# Substitutions in a minibinder against a RelE/ParE family toxin

The target is a type II toxin-antitoxin system RelE/ParE family toxin from Eggerthellaceae.

Target sequence: MEIRFYTLPSGGCPVEDYLDGLDARARDKTLRSVMLLREYGPLLREPDSKHLEDGIFELRTAVGGYAGRVLYFFRDGGTAVLTHGFAKRGRKTPRREIERAKRYRSDDLGREGFA

Starting binder sequence: MKKPITLKLEGYTLEDLKDPKVQKELQRIIREARKNGYAVNSITLPEGLSIEQAGEFMLLFLEIFREAKKQ

Here is the predicted structure of the unmutated complex.
């Protein structure tokens, strides 16, 4: 499966920014989780991944005392698009993060002519 | 608005990405793509890497990519 990082209209990349903010252990572990998603695609399941709602999925990473999340969705042609990442701070993924992923998905789909 | 592009790295090894000459050439390729209106937002990795090796490959590439964007 192909992995793609969502890119803002401005050219910024929220996943890259998230990764740059992590220490080396957390970044390495997060990239290993991304490679698991690349390998297994839609077959990736708990504890590494969870479907949240409406085709928004969450990729899970834990290392040491850090727990992180990267949200993603699938596109036609066997691509997983990673929208952004954040630190886990409670039991449930905040509504604002899910809505953020949906906004990024709408933007991504609209710019490639498959709106 | 930059057009998305995939950089194909199937022919590279982990050792290649550690080589400063290869790193500089990849940085040049990325900079040229950006000047021509492309945003590299995915790569195609070589076959046969373990999960750990693929993670290391991606880590090395992201450092190269970050350096390329400093121009």

All structures and effects on binding described here are computed, and none has been tested by experiment.

## Helix 3 and the amino terminus

The starting binder serves as the first reference. A variant with phenylalanine in place of Met1 and glutamate in place of Ile51 scores below it. In the reference, Met1 rests on the target's Pro9, and Ile51, in helix 3, lies against the target's Met35, Leu36 and Glu39. The variant cannot be placed reliably on the target. A carboxylate would plausibly be unwelcome beside two hydrophobic residues and another acid, but the two substitutions cannot be judged separately.

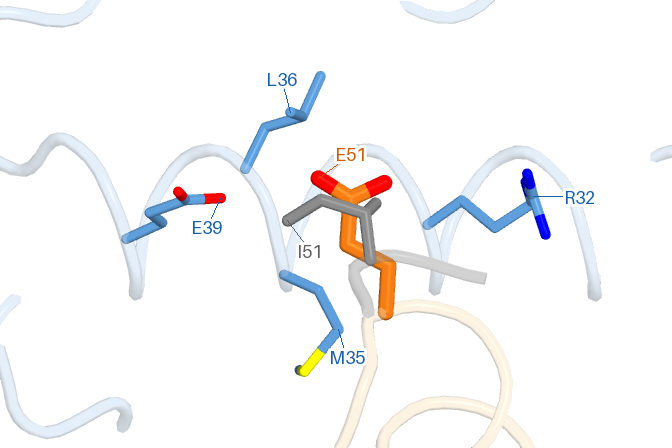
Glutamate in place of Ile51, with the old side chain in gray, the new one in orange, and the target's Arg32, Met35, Leu36 and Glu39 in blue. Here and below, any dashes link polar atoms that lie close in one sampled model; the text counts only contacts that most of the models share.

With phenylalanine in place of Ala54 and arginine in place of Lys69, the binder is predicted to bind more weakly. Ala54 sits against the target's Met35, and Lys69 forms a salt bridge with the target's Glu16. Arginine preserves the charge, so a ring crowding the space of a methyl group is the likelier cause, although the modeled complex is too uncertain to show this.

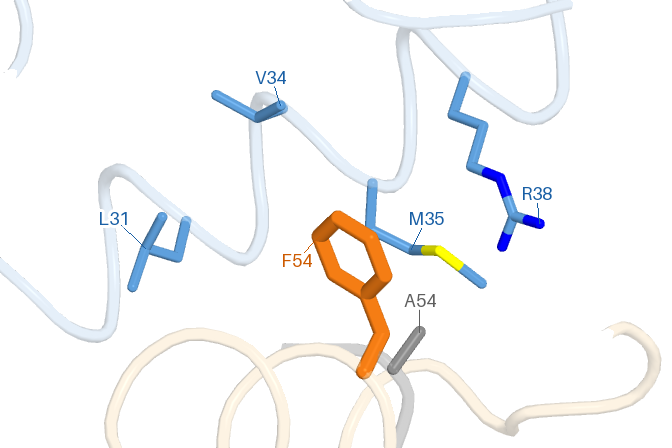
Phenylalanine in place of Ala54, near the target's Leu31, Val34, Met35 and Arg38.

Lysine in place of Phe65 outperforms the reference in silico by a wide margin. The phenylalanine lies against the target's Glu16 with nothing to offer its charge. Lysine keeps that contact and adds a salt bridge, while the binder's Leu62 also comes to rest on Glu16. Pairing the acid with a flexible, positive side chain probably explains the gain. This variant becomes the reference.

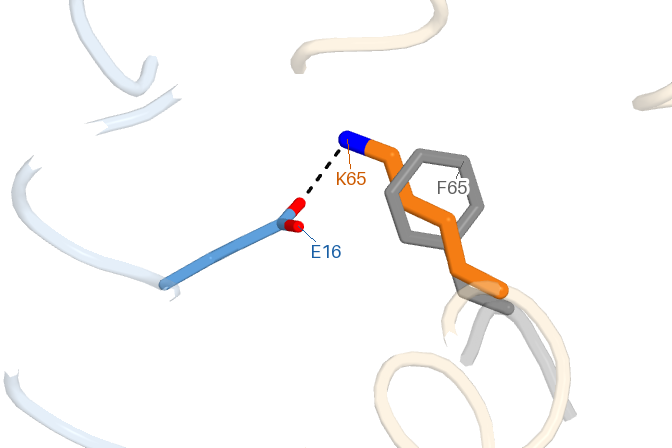
Lysine in place of Phe65, beside the target's Glu16.

## Strand 1 and the helical face

Valine in place of Thr6 is computed to be unfavorable. The threonine, in strand 1, makes a hydrogen bond to Glu2 on the target's amino-terminal strand. Valine has nearly the same shape but no hydroxyl, and it touches the target's Ala115 instead. The comparison suggests that the polar bond is worth more here than a small hydrophobic contact.

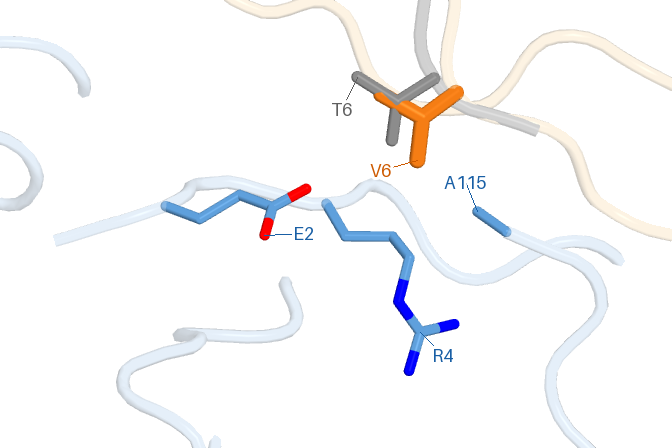
Valine in place of Thr6, with the target's Glu2, Arg4 and Ala115.

Aspartate in place of Pro4, together with arginine in place of Lys65, scores about level with the reference. Pro4 only grazes the target's Gly113 and Phe114. Aspartate forms a salt bridge with the target's Arg4 but also approaches its acidic Asp108 and Glu112. Arg65 retains the bridge to the target's Glu16, while the binder's Leu62 loses contact with both Glu16 and Leu31 of the target. Gains and losses may cancel, and neither substitution is carried forward.

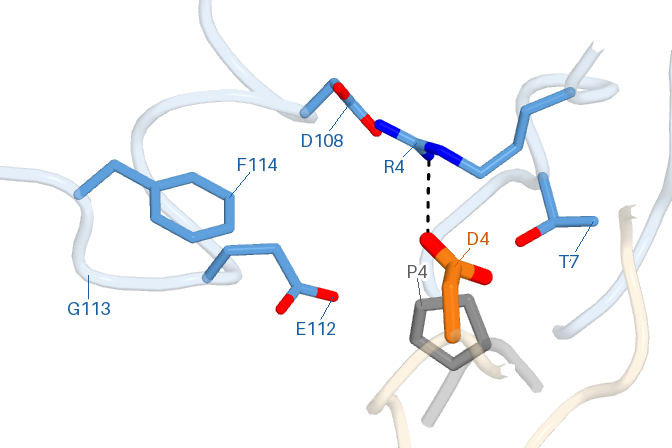
Aspartate in place of Pro4, among the target's Arg4, Thr7, Asp108, Glu112, Gly113 and Phe114.

A variant with glycine in place of Leu59 is predicted to bind more tightly. The leucine lies against the target's Arg27 and Leu31, whereas glycine scarcely reaches Leu31. The binder also gives up the contact of Leu62 with the target's Leu31 and the salt bridge from Lys69 to the target's Glu16. These losses do not explain the improvement, particularly as glycine usually destabilizes a helix. Gly59 joins Lys65 in the reference.

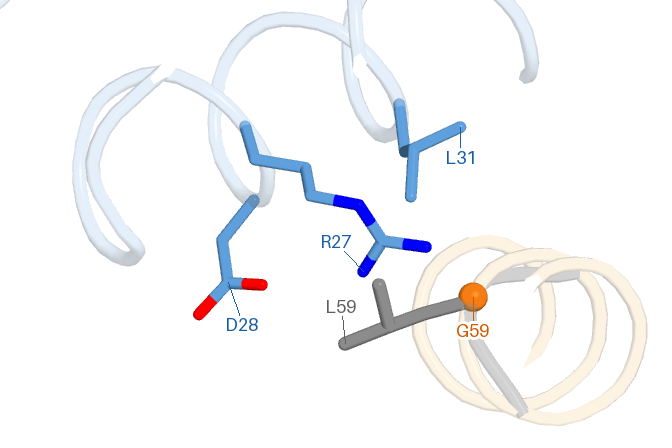
Glycine in place of Leu59, facing the target's Arg27, Asp28 and Leu31.

Serine in place of Leu45 and threonine in place of Glu52 together score far below the reference. Leu45, in a loop, leans on the target's Arg38, and Glu52 lies along the target's Arg32 and forms a salt bridge with it. The variant has no dependable modeled position. Shrinking a hydrophobic side chain and removing a complementary charge could each be costly, and their shares are unknown.

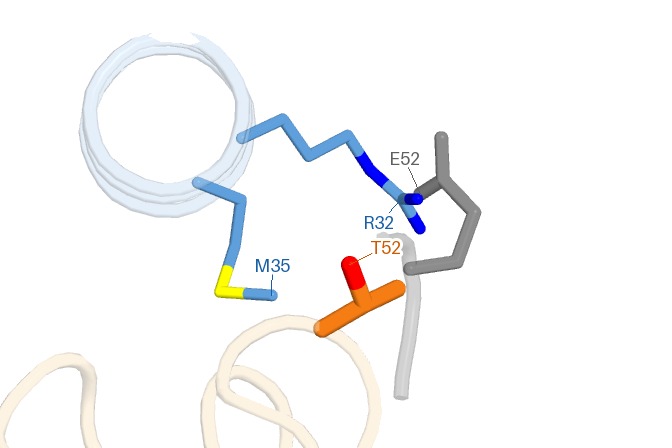
Threonine in place of Glu52, next to the target's Arg32 and Met35.

The pairing of glutamate in place of Pro4 with phenylalanine in place of Leu62 is computed to be strongly unfavorable. In the current reference, Pro4 just brushes the target's Arg4 and Glu112, while Leu62 fits against the target's Phe5 and Glu16. No trustworthy arrangement of the new complex emerges. Since an acid at position 4 is tolerated in the aspartate variant, suspicion falls on the bulkier ring at 62, though it is never tested alone.

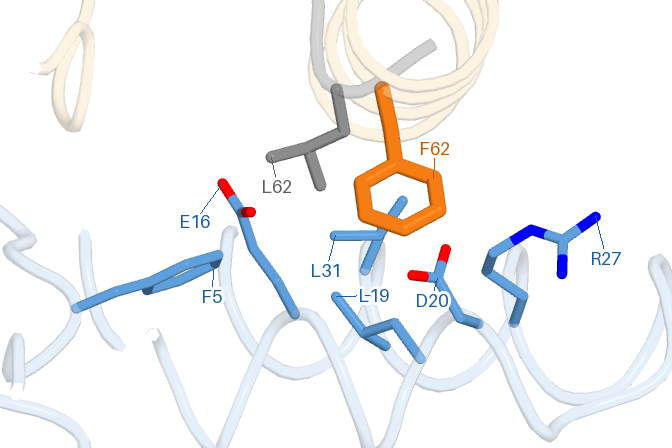
Phenylalanine in place of Leu62, with the target's Phe5, Glu16, Leu19, Asp20, Arg27 and Leu31.

## Around the target's Arg4

With arginine in place of Pro4 and glycine in place of Asn41, the binder underperforms in silico. The new arginine reaches the target's Glu112 for a salt bridge, but also presses against the target's like-charged Arg4. Asn41 makes hydrogen bonds to the target's Arg4 and Phe5, including a backbone-to-backbone bond with Phe5, and glycine hardly meets either residue. The binder's Thr6 and Ser42 lose hydrogen bonds to the same target strand. Charge repulsion, a looser backbone or both may be responsible.

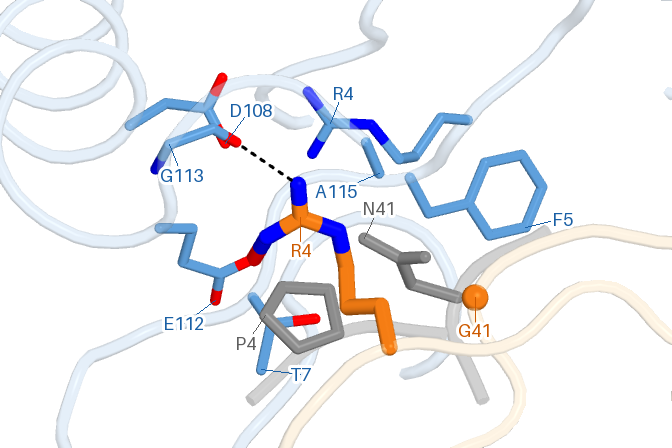
Arginine in place of Pro4 and glycine in place of Asn41, with target residues including Arg4, Phe5, Thr7 and Glu112.

Isoleucine in place of Pro4 scores below the reference. It makes fuller contact than proline, settling on the target's Thr7 and Phe114, and the binder's Asn41 gains a hydrogen bond to Thr7. However, Asn41 loses a bond to the backbone of the target's Phe5, and the binder's Thr6 and Ser42 both lose theirs to the target's Glu2. The added packing appears to come at the expense of the polar network along the strand.

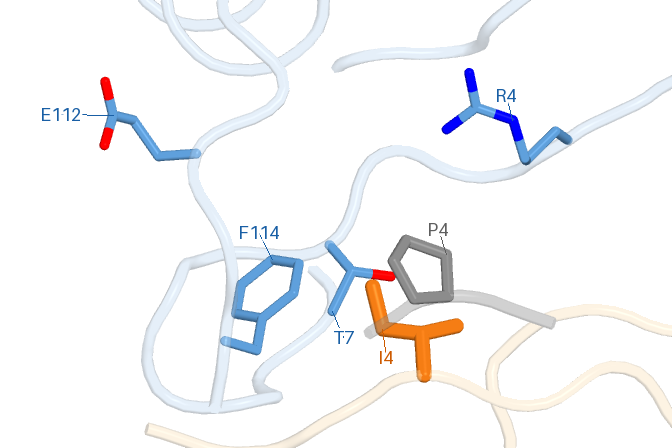
Isoleucine in place of Pro4, near the target's Arg4, Thr7, Glu112 and Phe114.

## Around the target's Arg32 and Met35

Aspartate in place of Glu52 leaves predicted binding essentially unchanged. The shorter acid no longer lies along the target's Arg32 but keeps the salt bridge, and the binder's Lys69 regains its bridge to the target's Glu16. Charge seems to matter more than length at this position. The reference retains Glu52.

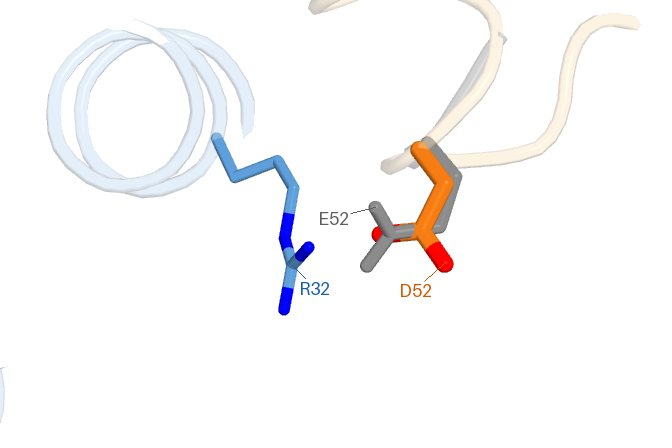
Aspartate in place of Glu52, beside the target's Arg32.

Leucine in place of Ala54 is computed to be unfavorable. Both side chains touch the target's Met35, and the variant adds contacts from the binder's Leu45 to Met35 and from its Met58 to the target's Leu31. Meanwhile, the binder's Ile51 parts from the target's Arg32, and its Thr6 and Ser42 lose hydrogen bonds to the target strand. Extra bulk may shift the whole binder, a reading that also fits the earlier variant containing Phe54.

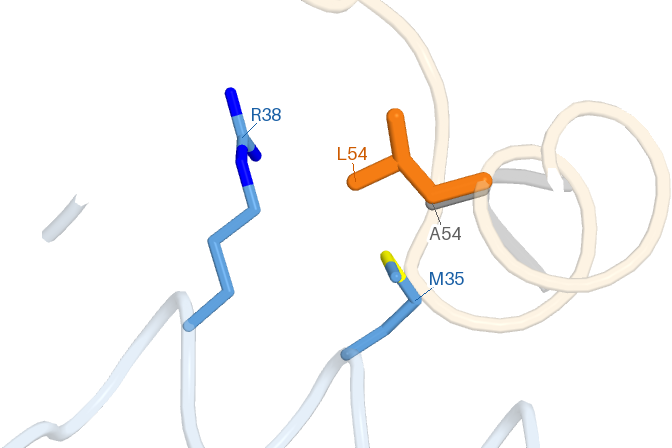
Leucine in place of Ala54, with the target's Met35 and Arg38.

A binder with proline in place of Ile51 is predicted to bind much more weakly. In the reference, isoleucine spans the target's Arg32, Met35, Leu36 and Glu39, of which proline reaches only Leu36. The binder's Asn41 and Ser42 also lose hydrogen bonds to the target's backbone. Proline probably covers too little of this patch, and its constrained backbone may alter how helix 3 sits.

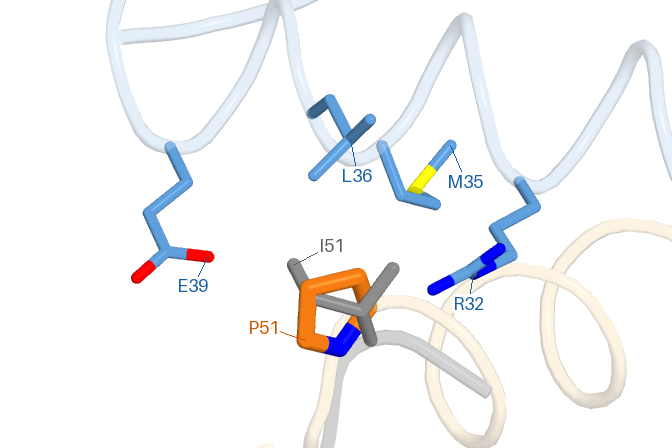
Proline in place of Ile51, facing the target's Arg32, Met35, Leu36 and Glu39.

Phenylalanine in place of Ile51 underperforms badly in silico. The ring touches the target's Leu36 and Glu39 and extends to its Tyr40, but leaves Arg32 and Met35 behind. Hydrophobicity alone therefore seems insufficient. Proline and phenylalanine both forfeit the same part of the target helix, suggesting that the branched shape of isoleucine is what suits it.

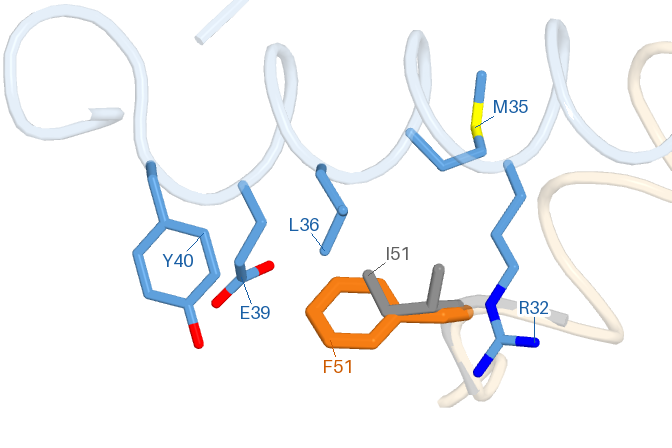
Phenylalanine in place of Ile51, with the target's Arg32, Met35, Leu36, Glu39 and Tyr40.

## The strand pairing and helix 3

Arginine in place of Ser42, combined with lysine in place of Glu63, scores below the reference. Ser42, in strand 3, makes hydrogen bonds to the target's Glu2 and the backbone of its Ile3, and rests on its Arg4. Arginine forms a salt bridge with Glu2 but brings positive charge close to Arg4, and the binder's Thr6 and Asn41 lose hydrogen bonds. Lys63 finds no stable partner, whereas Glu63 pairs with the target's Arg27. Either substitution could account for the decline.

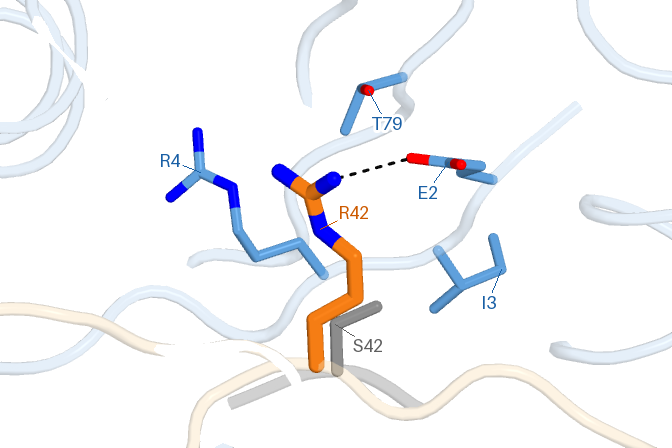
Arginine in place of Ser42, near the target's Glu2, Ile3, Arg4 and Thr79.

Glutamate in place of Ser42 is computed to be highly unfavorable. The serine's hydrogen bonds disappear, and the new carboxylate sits near the target's Glu2, which also loses its bond to the binder's Thr6. A restored salt bridge from Lys69 to the target's Glu16 does not compensate. With an acid and a base side by side on the target strand, a long side chain of either charge risks repulsion, which may be why a small neutral hydroxyl fits.

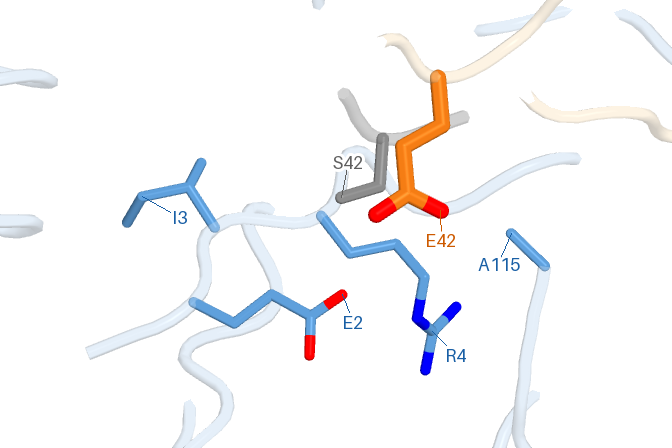
Glutamate in place of Ser42, with the target's Glu2, Ile3, Arg4 and Ala115.

With alanine in place of both Asn41 and Gly55, the binder is predicted to bind more tightly. Ala41 gives up the side-chain hydrogen bonds of asparagine but rests on the target's Arg4 and, unlike the earlier glycine, preserves the backbone pairing with its Phe5. Gly55 only skims the target's Leu31 and Met35, whereas Ala55 nestles against its Leu31 and Arg32 and should also favor the helix. The binder's Met1 regains contact with the target's Pro9. Neither alanine is tested alone, and both enter the reference.

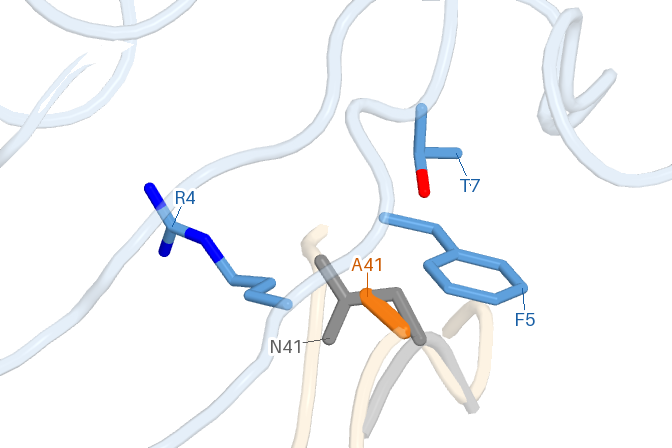
Alanine in place of Asn41, beside the target's Arg4, Phe5 and Thr7.

## The target's Pro9 loop

Phenylalanine in place of Lys2, along with methionine in place of Tyr38, scores above the reference. Phe2 keeps the backbone hydrogen bonds to the target's Pro9 and Arg111, and covers the target's Ser10 as well as the Gly11 that lysine touches. The binder's Arg34 gains a hydrogen bond to the backbone of Gly11, while its Arg66 loses packing against the target's Asp20. Neither residue at position 38, in strand 2, holds a lasting contact with the target. The ring lying on the loop is the more direct explanation, but an effect of Met38 through the binder's fold remains possible. Both substitutions are kept.

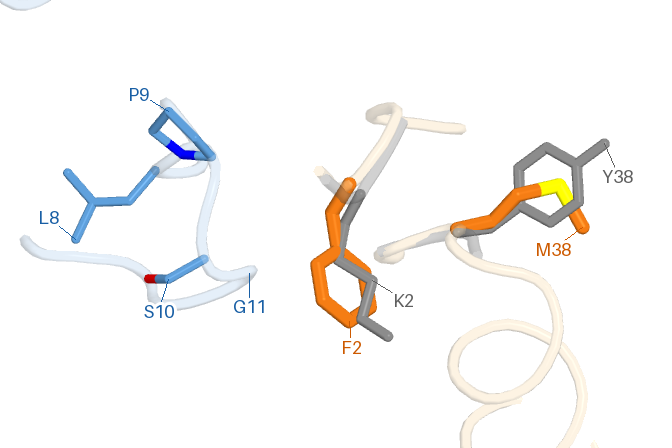
Phenylalanine in place of Lys2 and methionine in place of Tyr38, with the target's Leu8, Pro9, Ser10 and Gly11.

## The interface as a whole

The best design overall carries Phe2, Met38, Ala41, Ala55, Gly59 and Lys65. It scores far above the starting binder, and its interface is modeled with confidence.

Final binder sequence: MFKPITLKLEGYTLEDLKDPKVQKELQRIIREARKNGMAVASITLPEGLSIEQAAEFMGLFLEIKREAKKQ

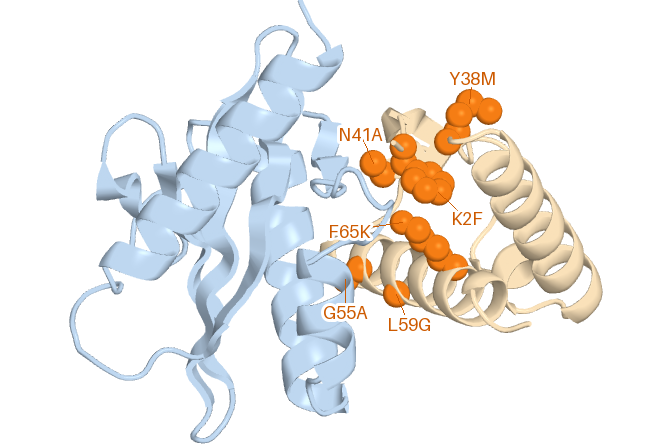
The whole final complex, with the target in pale blue, the binder in pale orange and the side chains that differ from the start as orange spheres.

Along the target's amino-terminal strand, the predictions favor backbone pairing supported by small side chains. Binder positions 6 and 42 are best served by hydroxyls directed at the target's Glu2, and alanine at 41 is enough to keep the backbone bond to the target's Phe5. No variant that replaces the binder's Pro4 improves on it. At the neighboring target loop, position 2 contributes backbone hydrogen bonds and accommodates an aromatic ring.

Against the target's Leu31, Met35 and Leu36, the predictions favor closely fitted aliphatic groups: isoleucine at binder position 51 and alanine at 54, with alanine at 55 supported as part of a pair. Glycine is preferred to leucine at 59 for reasons the contacts leave open. The binder's Leu45, Met58 and Leu62 complete the modeled packing, though their individual importance is untested.

Around this patch, the favored design answers the target's charges. Lysine at binder position 65, facing the target's Glu16, gives the largest predicted gain. An acid of either length at 52 pairs with the target's Arg32, and the binder's Arg66 pairs with the target's Asp20. The predictions argue against extra bulk at 54, proline or an aromatic ring at 51, an acid at 42 and loss of the hydroxyl at 6. Paired substitutions also cast doubt on arginine at 42 and phenylalanine at 62. Throughout, a new contact tends to be a poor trade in these models when it costs the hydrogen bonds to the target strand.